The target is a DUF6922 domain-containing protein from Candidatus Curtissbacteria, and the sequence used may represent a single domain of it.

Target sequence: MALPSFLQSCLASYDLSKMDKNRHKETIITSVLNKGDGKDLDWLCKTYTRKEIEEVVASPQRGMWFREVLTYWQKILDIKIPRFKRELAYFNLNPNPDLYKKFFKI

The site is a helical surface on which the nonpolar Leu41, Cys45, Ile53, Trp73, Ile76 and Leu77 lie alongside the charged Asp42, Lys46 and Arg50. The binder is a nanobody of 118 residues, numbered sequentially along its chain rather than by an antibody convention.

Starting nanobody: QVQLVESGGGLVRPGGSLRLSCAASGSNIFFYTMGWYRQAPGKQRELVARISLGGDTDYADSVKGRFTISRDNAKNAVYLQMNSLKPEDTAVYYCNARGFSSSEDEYWGQGTQVTVSS

Here is the predicted structure of the unmutated complex.
Amino acid sequence: MALPSFLQSCLASYDLSKMDKNRHKETIITSVLNKGDGKDLDWLCKTYTRKEIEEVVASPQRGMWFREVLTYWQKILDIKIPRFKRELAYFNLNPNPDLYKKFFKI
Amino acid sequence: QVQLVESGGGLVRPGGSLRLSCAASGSNIFFYTMGWYRQAPGKQRELVARISLGGDTDYADSVKGRFTISRDNAKNAVYLQMNSLKPEDTAVYYCNARGFSSSEDEYWGQGTQVTVSS
């Protein structure tokens, strides 16, 4: 089943035609929570259960998270993640500060 | 399951303003489309304003430009700012939460009275 084309902006490095909502669940949830807009978030919550989203945030993919985004979702979902796992989840590159400000507005 | 409690209703003169609050508990509102509905005596309950979890809003024509819905997921709350109030806005206002994943999960508050009168 093909992913909606509007997801391409938050999955910029991926070929959506080769992605599956079940097999690539962790990557899709992570990318939408870090980079998605309102339409992407609406789709995400229609597509995945609360538990599925919470599980992805609670075991965050290594190197795939903006610091401020992960902090926000920990608060919203009431999830505590050990510091060691949080540090592994953060991008290895220094993120653009303007991207952080955009995500805080959610 | 979500419990919703409305507050901020009251008596106000035409042209005045009120801000309704809806406090949620049990689960975070992030997972829900939130809405305000109203019901005047002898009339059907009608949608006033709706806000998706992503922030898209929808308003009844009768309130566009005067009312603003907002959500604060961090505080687990939804608000309705009501400006330029008219006597026809008099009603009980209800907070509503509707989930995506089970399609039939819908929760209502008990309502708060808004009365616009001279």
């Amino acid at each position: 089943m093909a992913l909606p084309s509007f997801l391409q902006s938050c999955l910029a490095s991926y070929d959506l035609s080769k992605m599956d909502k079940n097999r690539h669940k962790e990557t899709i949830i992570t990318s939408v929570l870090n980079k998605g807009d309102g339409k992407d978030l609406d789709w995400l919550c229609k597509t995945y259960t609360r538990k599925e989203i919470e599980e992805v945030v609670a075991s965050p993919q290594r190197g795939m998270w903006f610091r401020e985004v992960l902090t926000y979702w920990q608060k919203i979902l009431d999830i505590k993640i050990p510091r060691f796992k949080r540090e592994l989840a953060y991008f290895n590159l220094n993120p653009n500060p303007d991207l952080y400000k955009k995500f805080f507005k959610i | 399951q979500v419990q919703l409690v409305e507050s901020g209703g009251g008596l106000v003169r035409p042209g005045g303003s009120l801000r309704l609050s809806c406090a949620a508990s049990g689960s975070n509102i992030f997972f829900y489309t939130m809405g305000w509905y109203r019901q005047a005596p002898g009339k059907q309950r009608e949608l006033v304003a709706r806000i998706s979890l992503g922030g898209d809003t929808d308003y009844a024509d009768s309130v566009k430009g005067r009312f603003t819905i907002s959500r604060d997921n961090a505080k687990n709350a939804v608000y309705l700012q009501m400006n330029s109030l008219k006597p026809e806005d008099t009603a009980v206002y209800y907070c509503n939460a509707r989930g995506f994943s089970s399609s039939e999960d819908e929760y209502w508050g008990q309502g708060t009275q808004v009365t616009v009168s001279s």

At the outset, CDR1 lays Asn28, Phe30 and Phe31 against the target, while its Ser27 hydrogen-bonds to target Arg50. CDR2 gathers around target Asp42, and CDR3 contributes Phe100. Each round tests one replacement in the current lead, the best design up to that point. All structures and outcomes here come from computational prediction, and none has been measured.

## Round 1: Y32F

Y32F, in CDR1, leaves the ranking essentially unchanged, and the starting design remains the lead. Tyr32 only grazes target Arg50, and phenylalanine makes no consistent contact with the target. The hydroxyl, which is all that separates the two side chains, therefore seems dispensable.

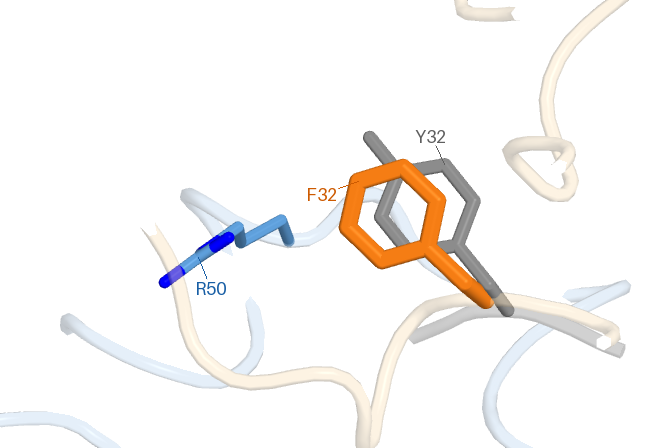
Y32F beside target Arg50, with the old side chain in gray, the new one in orange and target residues in blue. Throughout, dashed lines are the polar contacts of just the one model drawn; the discussion ignores those that don't recur across predictions.

## Round 2: F31V

With F31V, the design underperforms in silico and is set aside. In the lead, Phe31 of CDR1 rests on target Arg50 and Leu77; the variant cannot be placed with confidence. Valine is hydrophobic but short and branched, and probably cannot reach across the surface that the flat ring covers.

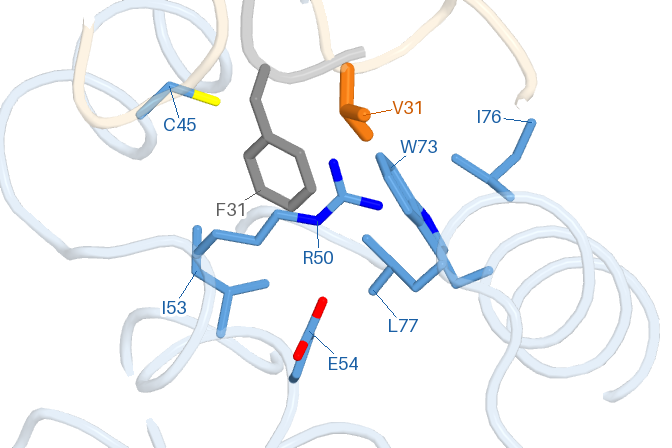
F31V among target residues including Arg50, Ile53 and Leu77.

## Round 3: F30R

F30R is predicted to bind more weakly and is not kept. The neighbouring CDR1 ring, Phe30, packs against target Cys45, Trp73 and Ile76, whereas arginine yields no reliable complex. This nonpolar patch probably favors a ring and offers little to compensate a buried charge.

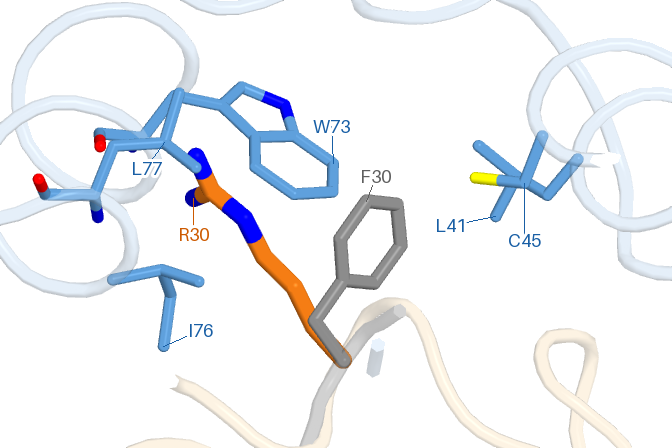
F30R laid onto the earlier design's pose, with target Leu41, Cys45, Trp73 and Ile76.

## Round 4: G54M

G54M, in CDR2, ranks lower, so the glycine stays. Gly54 hydrogen-bonds through its backbone to target Asp42, and with methionine the binding mode becomes uncertain. Glycine allows close approach and unusual backbone angles, either of which a side chain might compromise.

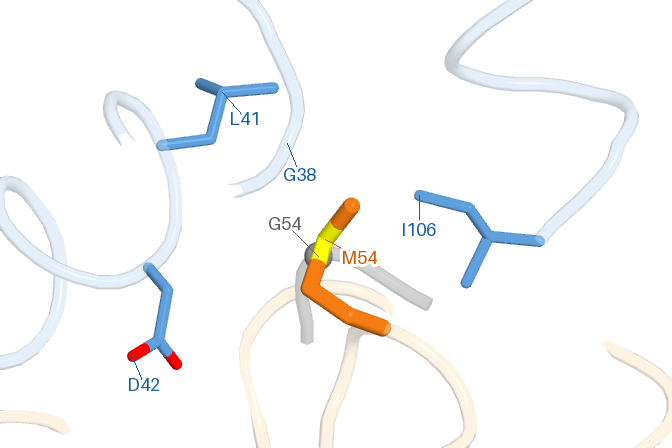
G54M near target Gly38, Leu41 and Asp42.

## Round 5: F100Y

F100Y outperforms the starting design in silico and becomes the current lead. Both rings at this CDR3 position lie against target Cys45 and Lys46, so the contacts do not explain the gain. A hydroxyl may suit the polar surroundings of the lysine, although no new hydrogen bond is evident.

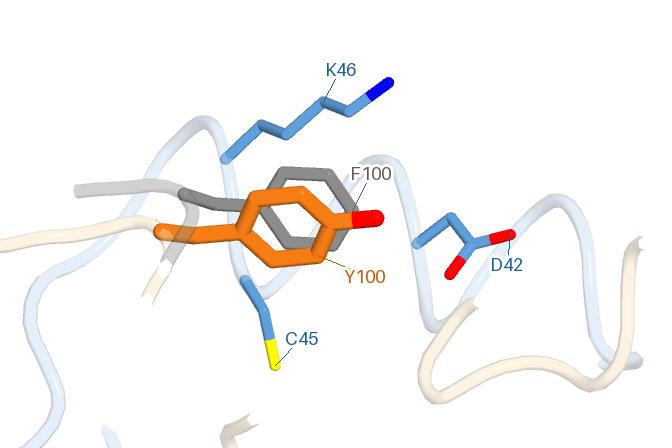
F100Y with target Asp42, Cys45 and Lys46.

## Round 6: Y32D

Predicted affinity is far lower with Y32D, which is discarded. The faint contact between binder Tyr32 and target Arg50 gives way to a complex with no dependable orientation. An acid near an arginine might seem favorable, but aspartate also removes the ring that phenylalanine preserved. That ring may matter mainly by supporting the shape of the binder's own loops.

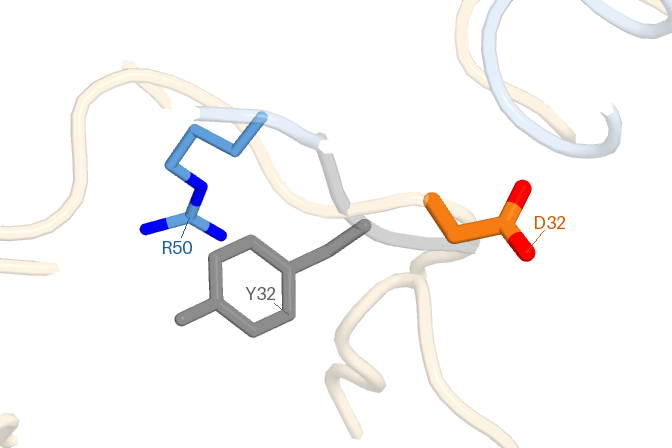
Y32D laid onto the earlier design's pose, beside target Arg50.

## Round 7: G54Y

G54Y ranks far below the current lead and is dropped. As with methionine, no convincing arrangement replaces the one in which the backbone of binder Gly54 bonds to target Asp42. The larger penalty for a bulky, rigid ring is consistent with a turn that has little room for a side chain.

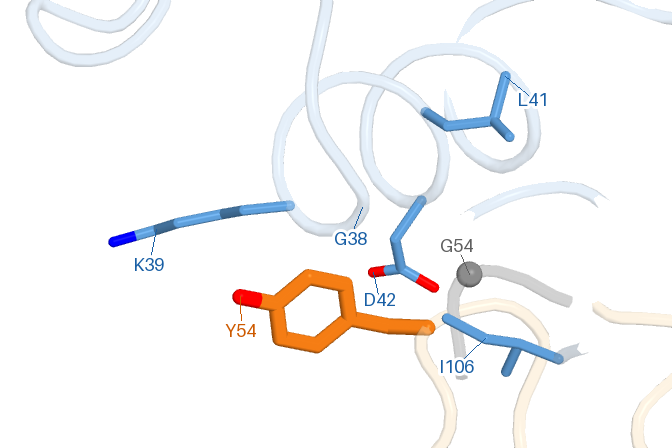
G54Y near target Gly38, Lys39, Leu41 and Asp42.

## Round 8: Y32E

Y32E is expected to hurt binding, and the lead keeps its tyrosine. Where Tyr32 brushed target Arg50, Glu32 packs against target Lys46 and forms a salt bridge with it, but the nanobody shifts on the target. Binder Ala74 gains a contact with target Phe104, while binder Phe31 leaves Arg50 and Leu77, and binder Ser52 loses its hydrogen bond to Asp42. The new ion pair apparently does not repay these losses.

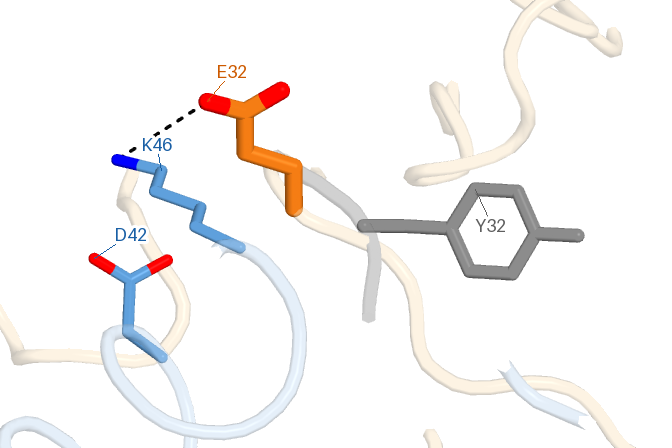
Y32E with target Asp42 and Lys46, the old binder laid onto the new pose.

## Round 9: N28T

N28T is predicted to bind more tightly and joins F100Y in the lead. Asn28 of CDR1 packs against target Ile76, whereas threonine makes only glancing contact with Ile76 and Arg50. Direct contact thus does not account for the improvement. A compact, branched residue may instead help to settle the loop that carries Phe30 and Phe31.

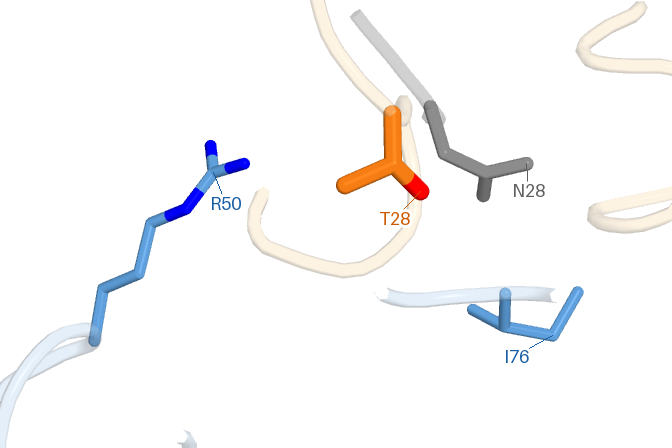
N28T with target Arg50 and Ile76.

## Round 10: Y100F

Y100F, which restores the original CDR3 residue, ranks lower, and tyrosine is retained. Either ring again packs against target Cys45 and Lys46. The preference for the hydroxyl therefore holds with Thr28 in the binder, though its structural basis remains unclear.

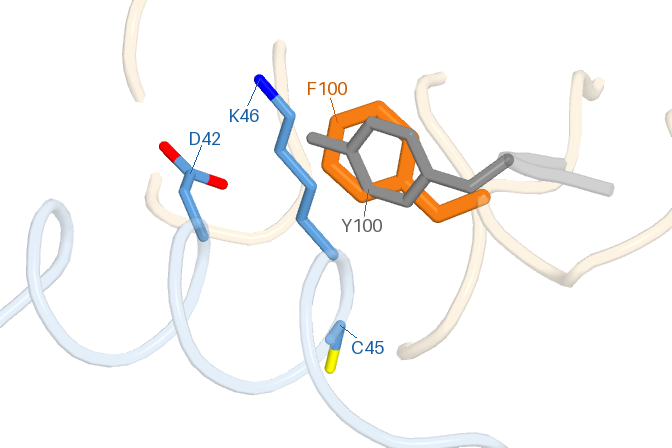
Y100F with target Asp42, Cys45 and Lys46.

## Round 11: L53M

Predicted affinity is higher with L53M, and this CDR2 replacement is carried forward. Like leucine, Met53 bonds through its backbone to target Asp42 and packs against Cys45. Meanwhile, binder Phe31 and Tyr100 lose their contacts with that cysteine. The flexible, unbranched methionine may fit this spot more comfortably, but no added contact accounts for the gain.

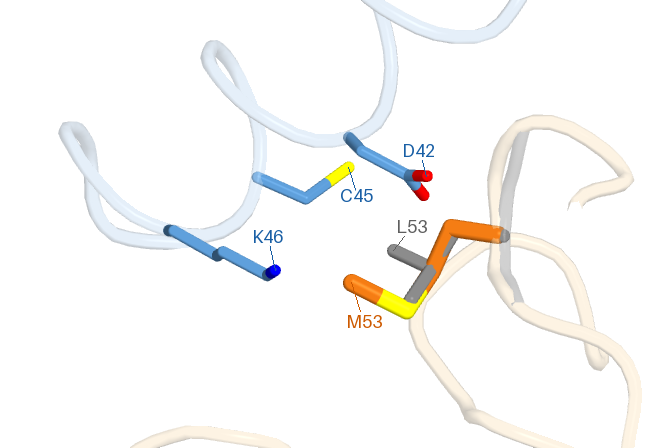
L53M with target Asp42, Cys45 and Lys46.

## Round 12: F30M

F30M underperforms the current lead by a wide margin in silico and is rejected. In the lead, binder Phe30 spans target Leu41, Cys45, Trp73 and Ile76, but methionine retains only the last two. New contacts of binder Phe31 with Cys45 and binder Met53 with Lys46 do not make up the difference. Together with the arginine result, this suggests that the patch needs the breadth of a ring as well as hydrophobicity.

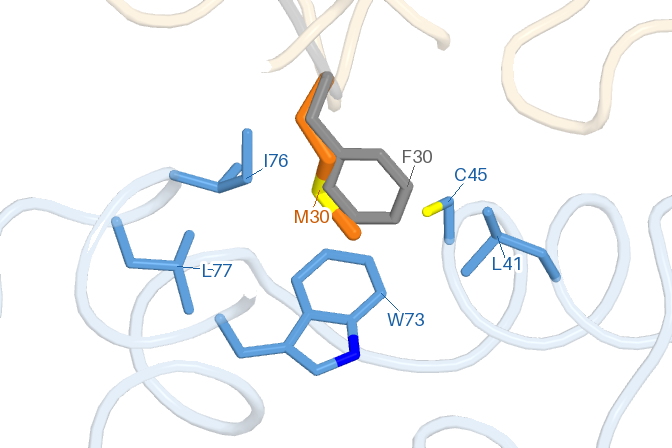
F30M among target Leu41, Cys45, Trp73, Ile76 and Leu77.

## Round 13: D56A

D56A ranks about level with the current lead, which keeps its aspartate. In the starting design, Asp56 of CDR2 lies close to the like charge of target Asp42, so removing it might relieve repulsion. In the current lead, however, it hardly meets Asp42, and the same is true of alanine. Any repulsion is probably too slight to matter.

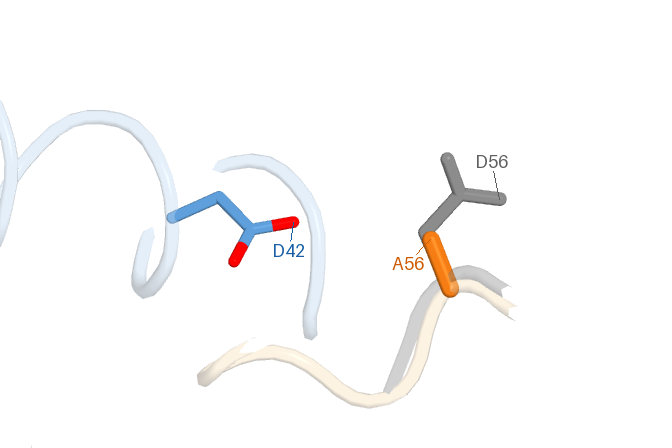
D56A beside target Asp42.

## Round 14: Y32I

Y32I is predicted to bind much more weakly and is not adopted. Binder Tyr32 still only skims target Arg50, yet isoleucine leaves the complex without a well-defined pose. Since this replacement is uncharged, charge alone is unlikely to explain the earlier losses here. The feature common to all three is the missing aromatic ring.

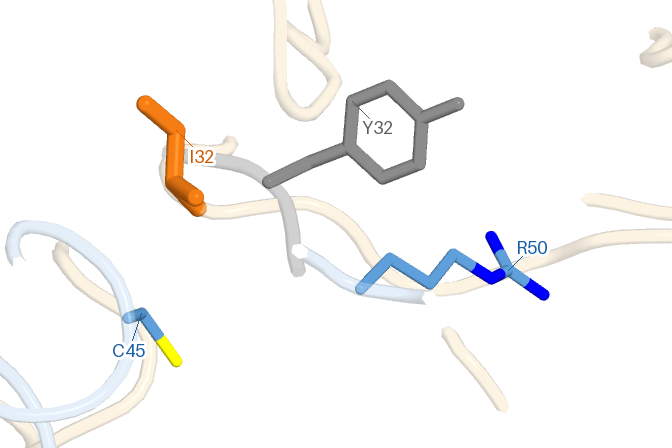
Y32I laid onto the earlier design's pose, with target Cys45 and Arg50.

## Round 15: M53Y

M53Y ranks lower, leaving methionine in the lead. Binder Tyr53 keeps the backbone hydrogen bond to target Asp42 and the packing on Cys45, and it also presses against Asp42 and Lys46. The wider contact brings no benefit, perhaps because a rigid ring crowds these charged residues more than leucine or methionine does.

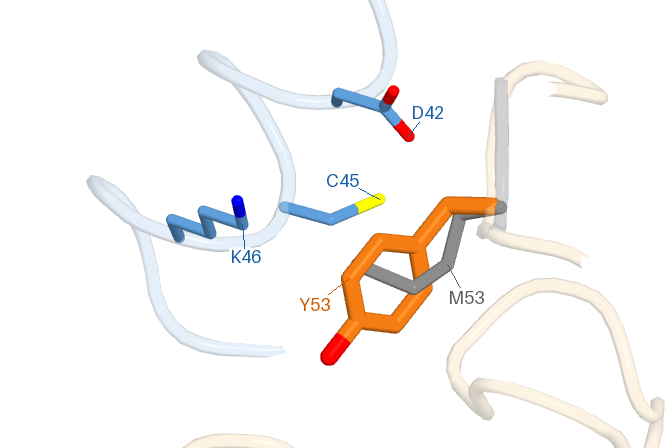
M53Y with target Asp42, Cys45 and Lys46.

## Round 16: T28W

T28W is expected to hurt binding severely, and threonine stays. Binder Thr28 lightly touches target Arg50, Ile76 and Leu77, while tryptophan packs against Ile76 and hydrogen-bonds to its backbone. These contacts look favorable and do not explain the loss. As with asparagine, closer contact with Ile76 accompanies a lower rank, and the large indole may disturb the seating of CDR1.

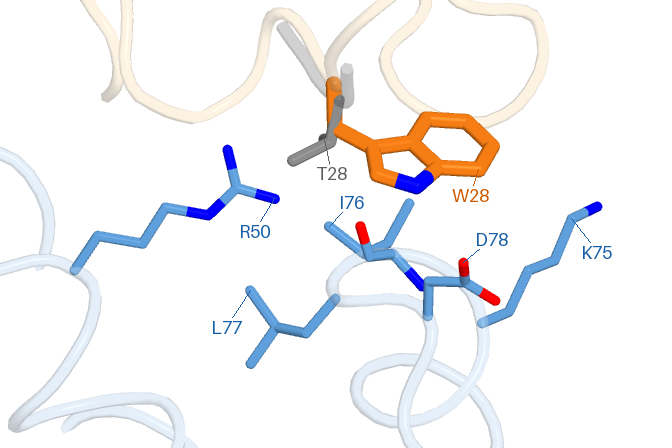
T28W near target Arg50, Lys75, Ile76, Leu77 and Asp78.

## The final design

The best design overall is N28T+L53M+F100Y, which ranks far higher than the starting nanobody and has a confidently predicted interface.

Final nanobody: QVQLVESGGGLVRPGGSLRLSCAASGSTIFFYTMGWYRQAPGKQRELVARISMGGDTDYADSVKGRFTISRDNAKNAVYLQMNSLKPEDTAVYYCNARGYSSSEDEYWGQGTQVTVSS

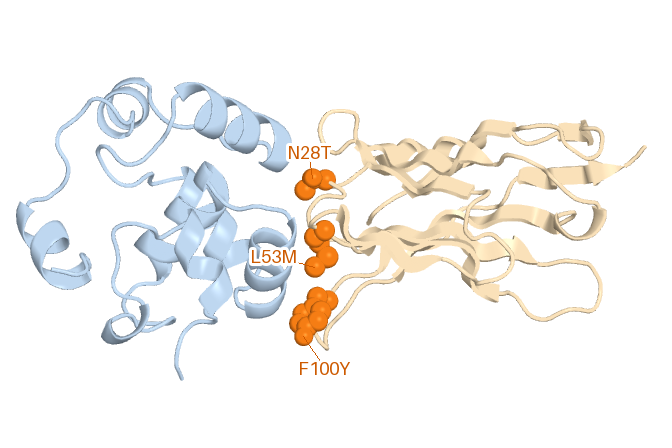
The whole final complex, with the target in pale blue, the binder in pale orange and the side chains that differ from the start as orange spheres.

## What the target wants from a binder

The predictions favor two aromatic residues in CDR1 covering the target's nonpolar surface: Phe30 on Leu41, Cys45, Trp73 and Ile76, and Phe31 on Arg50, Ile53 and Leu77. Nearby, the binder does best with a compact threonine at position 28 and a ring at position 32, although that ring scarcely contacts the target. Binder Ser27 hydrogen-bonds to target Arg50, but its importance is untested.

Target Asp42 is held by hydrogen bonds from binder Ser52 and the backbones of Met53 and Gly54. Here the predictions favor a flexible, nonpolar methionine against target Cys45, followed by glycine, while position 56 accepts aspartate or alanine. In CDR3, tyrosine is preferred to phenylalanine at position 100, against target Lys46.

The changes to avoid, on this computed evidence, are removing the rings at binder positions 30 to 32, introducing large rings at 28 or 53, and adding bulk at 54. Extra contacts are a poor guide by themselves, since variants that gain a salt bridge, a hydrogen bond or broader packing can still have lower predicted affinity.